# Shaping a minibinder for a bacterial HNH endonuclease

The binder covers a loop-rich surface of a bacterial HNH endonuclease, taking in a short strand, part of a helix and the C-terminal tail. It is an 81-residue minibinder that meets this surface with an N-terminal loop and three helices. All structures and binding effects here are computed, not measured, and may be mistaken.

Target sequence: MSKSRSRGSRGDGGSWSEAEKAAVWRKGDIIAGHDPRIWRSDKCGSKIKWDQYGTLGIYGWEIDHIKPVSRGGGDELSNLQPLHWSNNRSKGDDYPHWRCAS

Starting binder: QEGVNLKGLSDEERDKVQQQAMVRFVKKDPGHMEEFAEHSKALPPELALFFAKSLRNALREAGAPESLRKAAEEQYAKYAQ

Each variant is made from, and compared with, the best design so far, called the parent. Residues belong to the binder unless marked as the target's.

## 1. What does Phe50Val do?

It scores level with the parent and is not kept. Phe50, in helix 3, only grazes target Gln52, and valine makes no lasting contact, so there is probably little to lose.

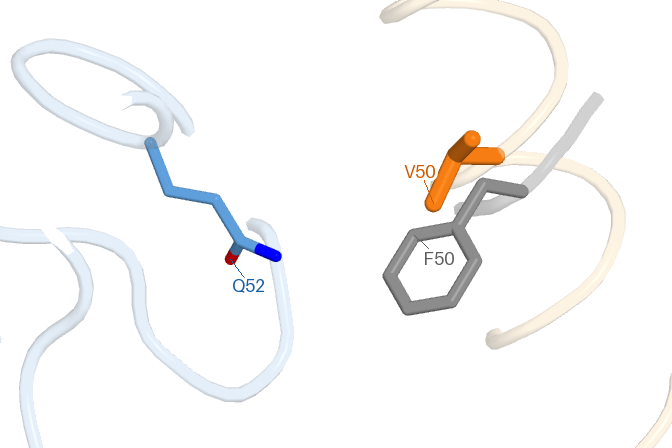
Phe50Val beside target Gln52, with the old side chain gray, the new one orange and the target blue. Throughout, dashed lines are the polar contacts of just the one model drawn; only those that persist from model to model count as bonds in the text.

## 2. How does Gln18Phe+Gln19Phe+Glu35Leu+Phe51Glu fare?

It scores far below the parent, with no reliable bound structure. In the parent, Gln18 in helix 1 hydrogen-bonds to the backbone of target Lys47 and Ile58, and Glu35 in helix 2 forms a salt bridge with target Arg89. Their nonpolar replacements can do neither. Phe51 rests against target Gln52, Thr55 and Gly57, while Gln19 hardly participates. No single edit can be blamed.

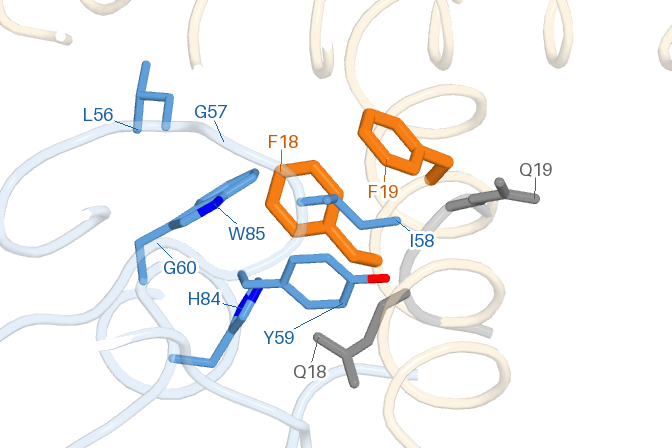
Gln18Phe+Gln19Phe laid onto the parent's pose, near target Ile58 and Tyr59.

## 3. What comes of Gln1Asp+Arg24Met?

The predicted effect is strongly negative, and the binder's placement becomes uncertain. Gln1 and Arg24 hydrogen-bond to the backbone of target Lys43 and Ser102, respectively. Neither new side chain can donate a hydrogen bond, which may contribute.

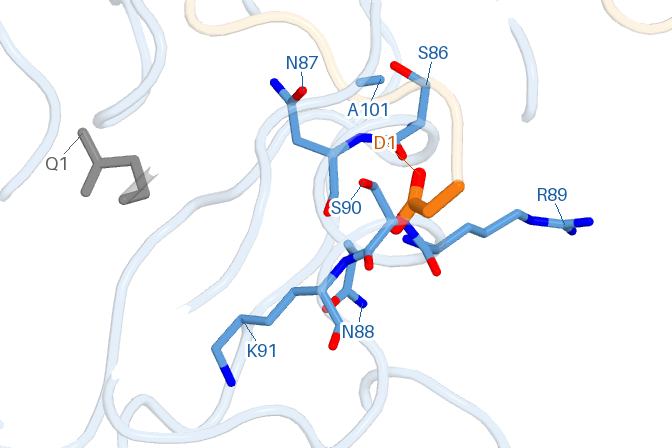
Gln1Asp on the parent's pose, with target Arg89 and Ala101.

## 4. What about Gln1Lys+Val4Ala+Leu6Met+Arg24Leu?

This variant badly underperforms in silico and has no dependable pose. Besides changing Gln1 and Arg24, it alters the N-terminal loop where Val4 meets target Ser102 and Leu6 lies against target Gly45 and Ser46. Together the edits may unseat that loop.

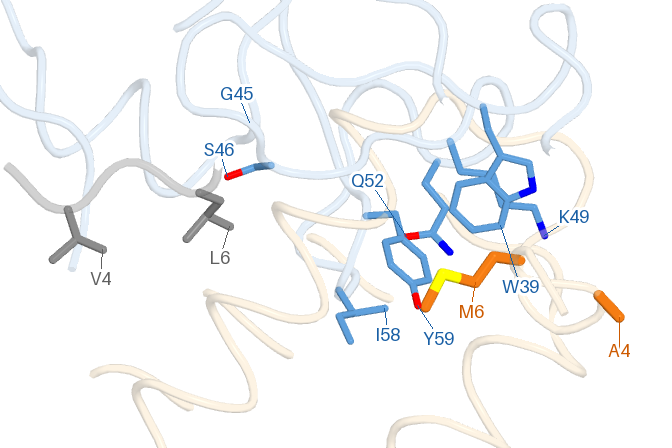
Val4Ala+Leu6Met on the parent's pose, with target Gly45 and Ser46.

## 5. How does Val17Leu+Gln19Ala+His39Arg+Leu47Phe compare?

The modelled interface improves, and this becomes the parent. In helix 2, Arg39 keeps histidine's contact with target Leu56 and adds a hydrogen bond to the backbone of target Gly54, despite approaching the positive target Arg89. Phe47 in helix 3 settles against target Asp51, which leucine only brushes. Positions 17 and 19 remain marginal. Arginine's reach may help, but its effect is not isolated.

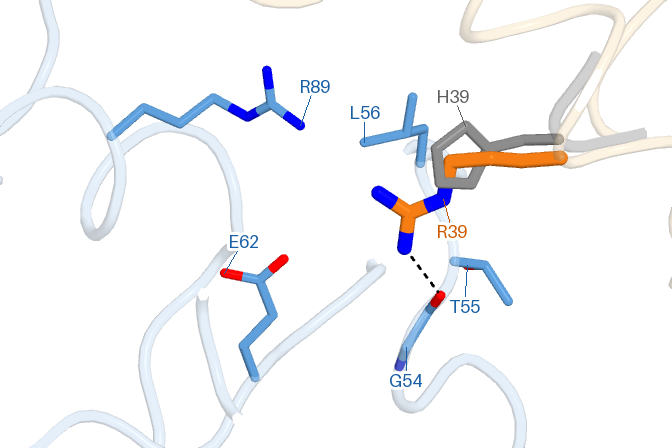
His39Arg with target Gly54, Leu56 and Arg89.

## 6. What happens with Asp11Glu?

It scores below the parent. Either acid in helix 1 hydrogen-bonds to target His34 and pairs with target Lys47, and Arg39 even gains a salt bridge to target Glu62. The contacts do not explain the decline.

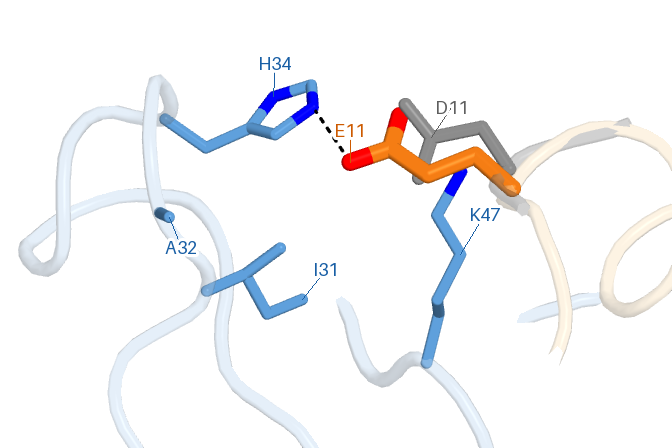
Asp11Glu with target His34 and Lys47.

## 7. What is the effect of Asn5Thr?

The predicted effect is positive, and the edit is carried forward. Both loop residues touch target Cys44, while Lys7 loses its salt bridge to target Asp29, so the contacts offer no clear reason. Branched threonine might steady the loop.

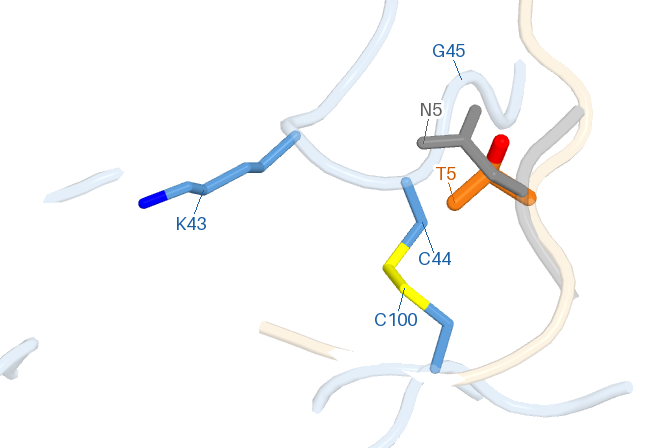
Asn5Thr with target Lys43, Cys44 and Cys100.

## 8. Where does Arg24Glu+Glu35Asn land?

It lands far below the parent, without a trustworthy pose. Arg24 by now only skims the target's tail, but Glu35 contacts target Leu56 and pairs with target Arg89. Neutral asparagine cannot keep that salt bridge, though the charge reversal at position 24 could also matter.

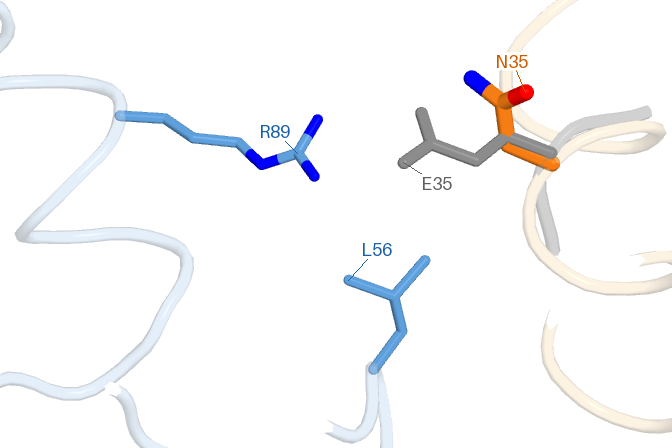
Glu35Asn on the parent's pose, beside target Leu56 and Arg89.

## 9. How does Phe50Met+Phe51Ile fare?

It outperforms the parent in silico and replaces it. Ile51 keeps phenylalanine's contacts with target Thr55 and Gly57, Met50 takes over target Gln52, and Ser54 now reaches target Ile58. The pair may seat helix 3 more snugly on this target loop.

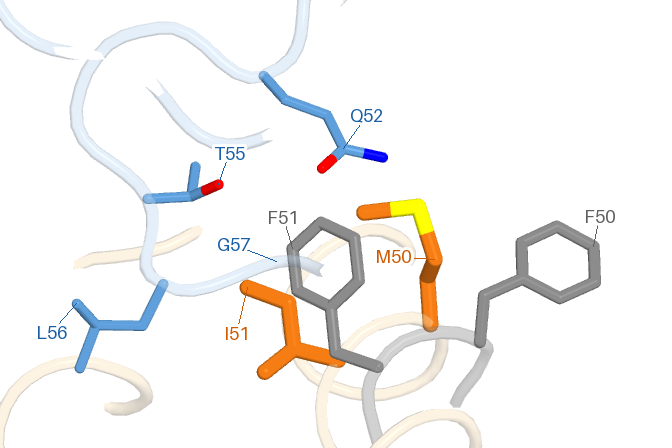
Phe50Met+Phe51Ile with target Gln52, Thr55 and Gly57.

## 10. What does Leu6Ile+Phe25Lys do?

The modelled interface deteriorates sharply, leaving no clear binding mode. Leu6 pairs backbone to backbone with target Cys44, a fit that isoleucine's branching could disturb. Phe25 in helix 1 lies against target Trp85 and Arg89, where lysine would trade aromatic packing for possible repulsion.

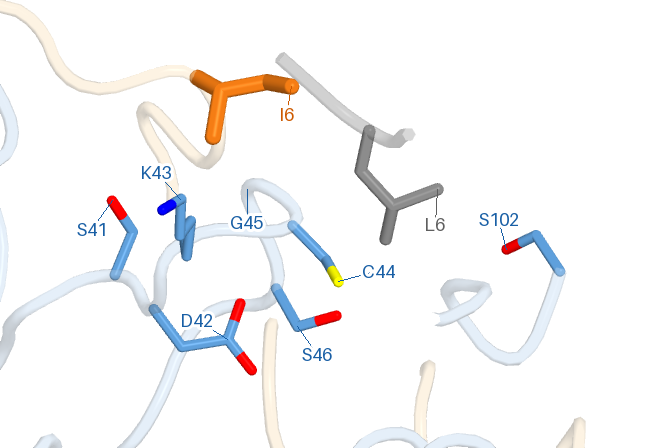
Leu6Ile on the parent's pose, near target Cys44, Gly45 and Ser46.

## 11. What about Leu6Ile+Arg39Met?

It scores far below the parent and cannot be placed reliably. Methionine cannot supply arginine's hydrogen bond to target Gly54. Sharing Leu6Ile with the previous variant casts suspicion on that edit without proving it responsible.

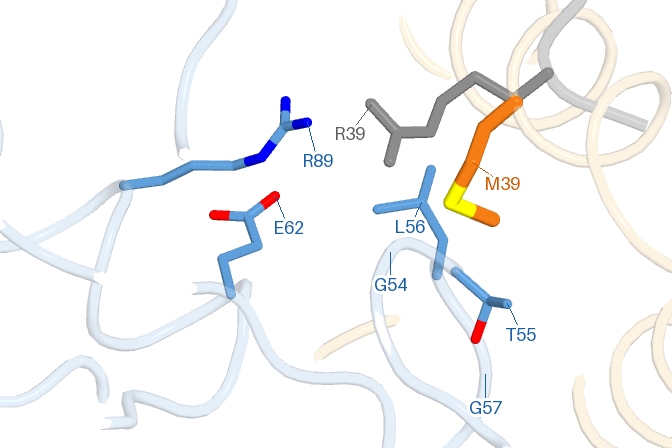
Arg39Met on the parent's pose, near target Gly54 and Leu56.

## 12. What follows from Leu6Tyr+Lys7Tyr+Glu35Arg+Ile51Lys?

A large negative effect is predicted, with no settled pose. The tyrosines may crowd the loop where Leu6 and Lys7 bond to the backbone of target Cys44 and Lys43. Arg35 would face target Arg89 with a like charge, and Lys51 puts charge into a packing site.

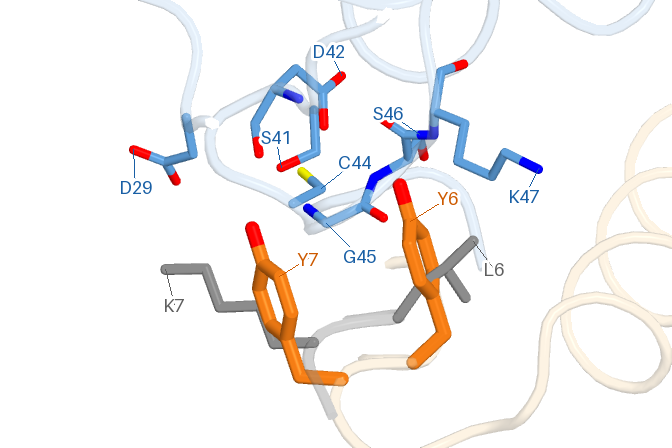
Leu6Tyr+Lys7Tyr on the parent's pose, with target Asp29, Cys44 and Gly45.

## 13. How does Met22Glu compare?

This single edit severely underperforms in silico, and the bound arrangement becomes uncertain. Met22 in helix 1 sits against target Ile58. A carboxylate is costly to remove from water, so it probably suits this nonpolar neighbor poorly.

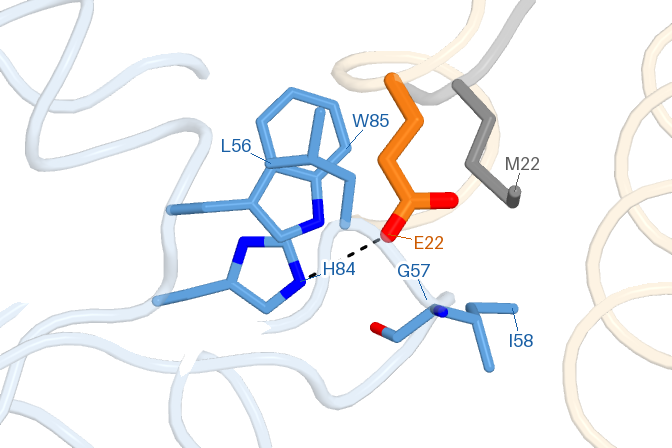
Met22Glu with target Leu56, Ile58 and Trp85.

## 14. What comes of Leu6Glu+Lys7Glu+Phe25Leu+Ile51Asn?

The modelled interface deteriorates greatly, and no credible pose emerges. Two acids enter the loop beside target Cys44, the ring against target Trp85 disappears, and a polar amide replaces isoleucine at target Thr55 and Gly57. Any of these could contribute.

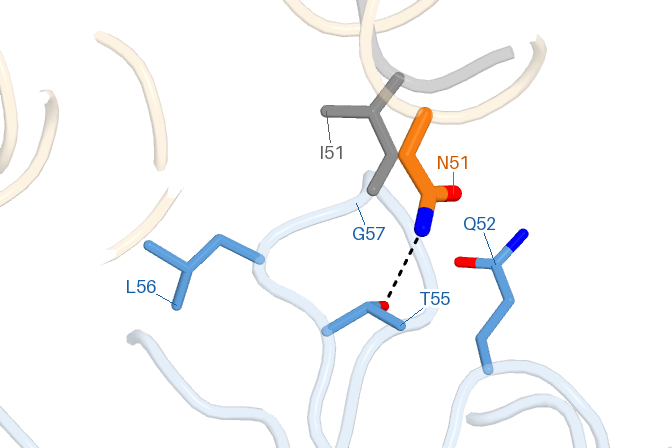
Ile51Asn with target Thr55 and Gly57.

## 15. What happens with Phe47Asp?

The prediction is essentially unchanged, and the parent stays. Aspartate gives up the contact with target Asp51, suggesting that this packing adds little.

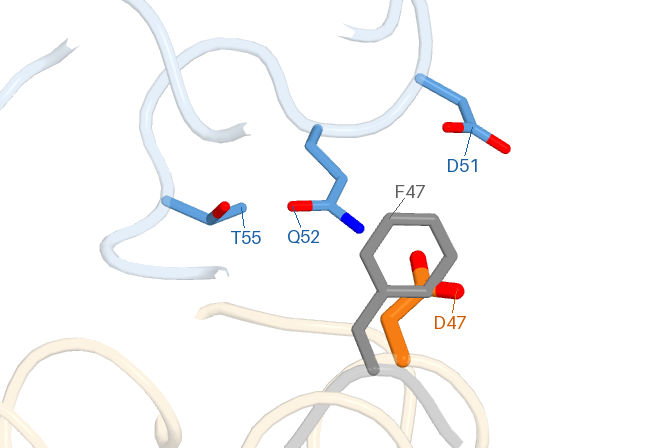
Phe47Asp with target Asp51, Gln52 and Thr55.

## 16. What is the effect of Arg24Asn?

It scores about even with the parent and is not adopted. Arginine only brushes target Ala101 and Ser102, and asparagine holds no contact, so arginine seems dispensable in this parent.

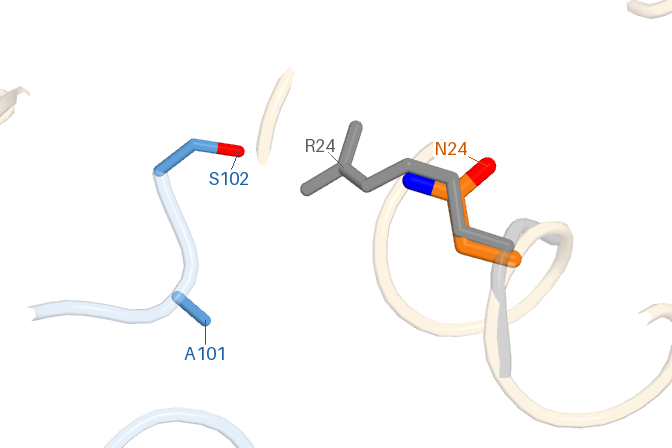
Arg24Asn with target Ala101 and Ser102.

## Which design leads overall?

Variant 9 does, carrying Asn5Thr+Val17Leu+Gln19Ala+His39Arg+Leu47Phe+Phe50Met+Phe51Ile. It scores far above the starting binder, and its interface is confidently predicted.

Final binder: QEGVTLKGLSDEERDKLQAQAMVRFVKKDPGHMEEFAERSKALPPEFALMIAKSLRNALREAGAPESLRKAAEEQYAKYAQ

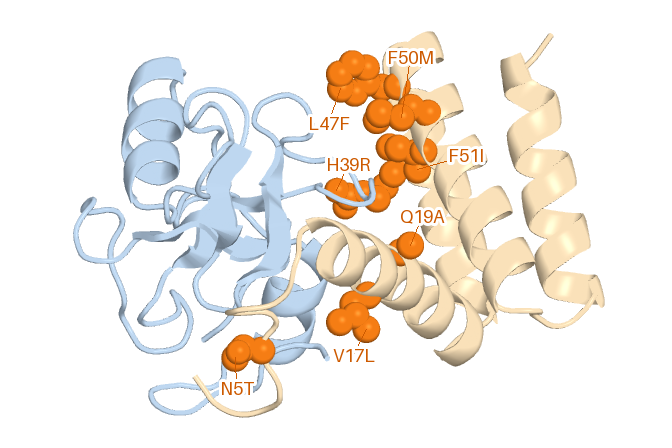
The final complex, with the target pale blue, the binder pale orange and side chains that differ from the start as orange spheres.

## What does this target want from a binder?

The predictions favor an N-terminal loop that pairs its backbone with the target's, Glu2 with target Trp98 and Cys100, and Leu6 with target Cys44. Threonine is preferred to asparagine at position 5. Every variant replacing Leu6 falls steeply, though each carries other edits.

In helix 1, they favor aspartate over glutamate at position 11, and nonpolar Met22 over an acid against target Ile58. The leading design also keeps Asp15 paired with target Lys47, Gln18's amide bonded to target backbone, and aromatic Phe25 against target Trp85 and Arg89.

For the other helices, combined edits point to an acid at position 35 facing target Arg89, a long hydrogen-bond donor at 39, and nonpolar side chains at 50 and 51. Positions 24 and 47 appear to allow some freedom. The predictions argue against charge at position 22 and, less certainly, against charge at 25 or 51 or losing the polar contacts of Gln18 and Glu35.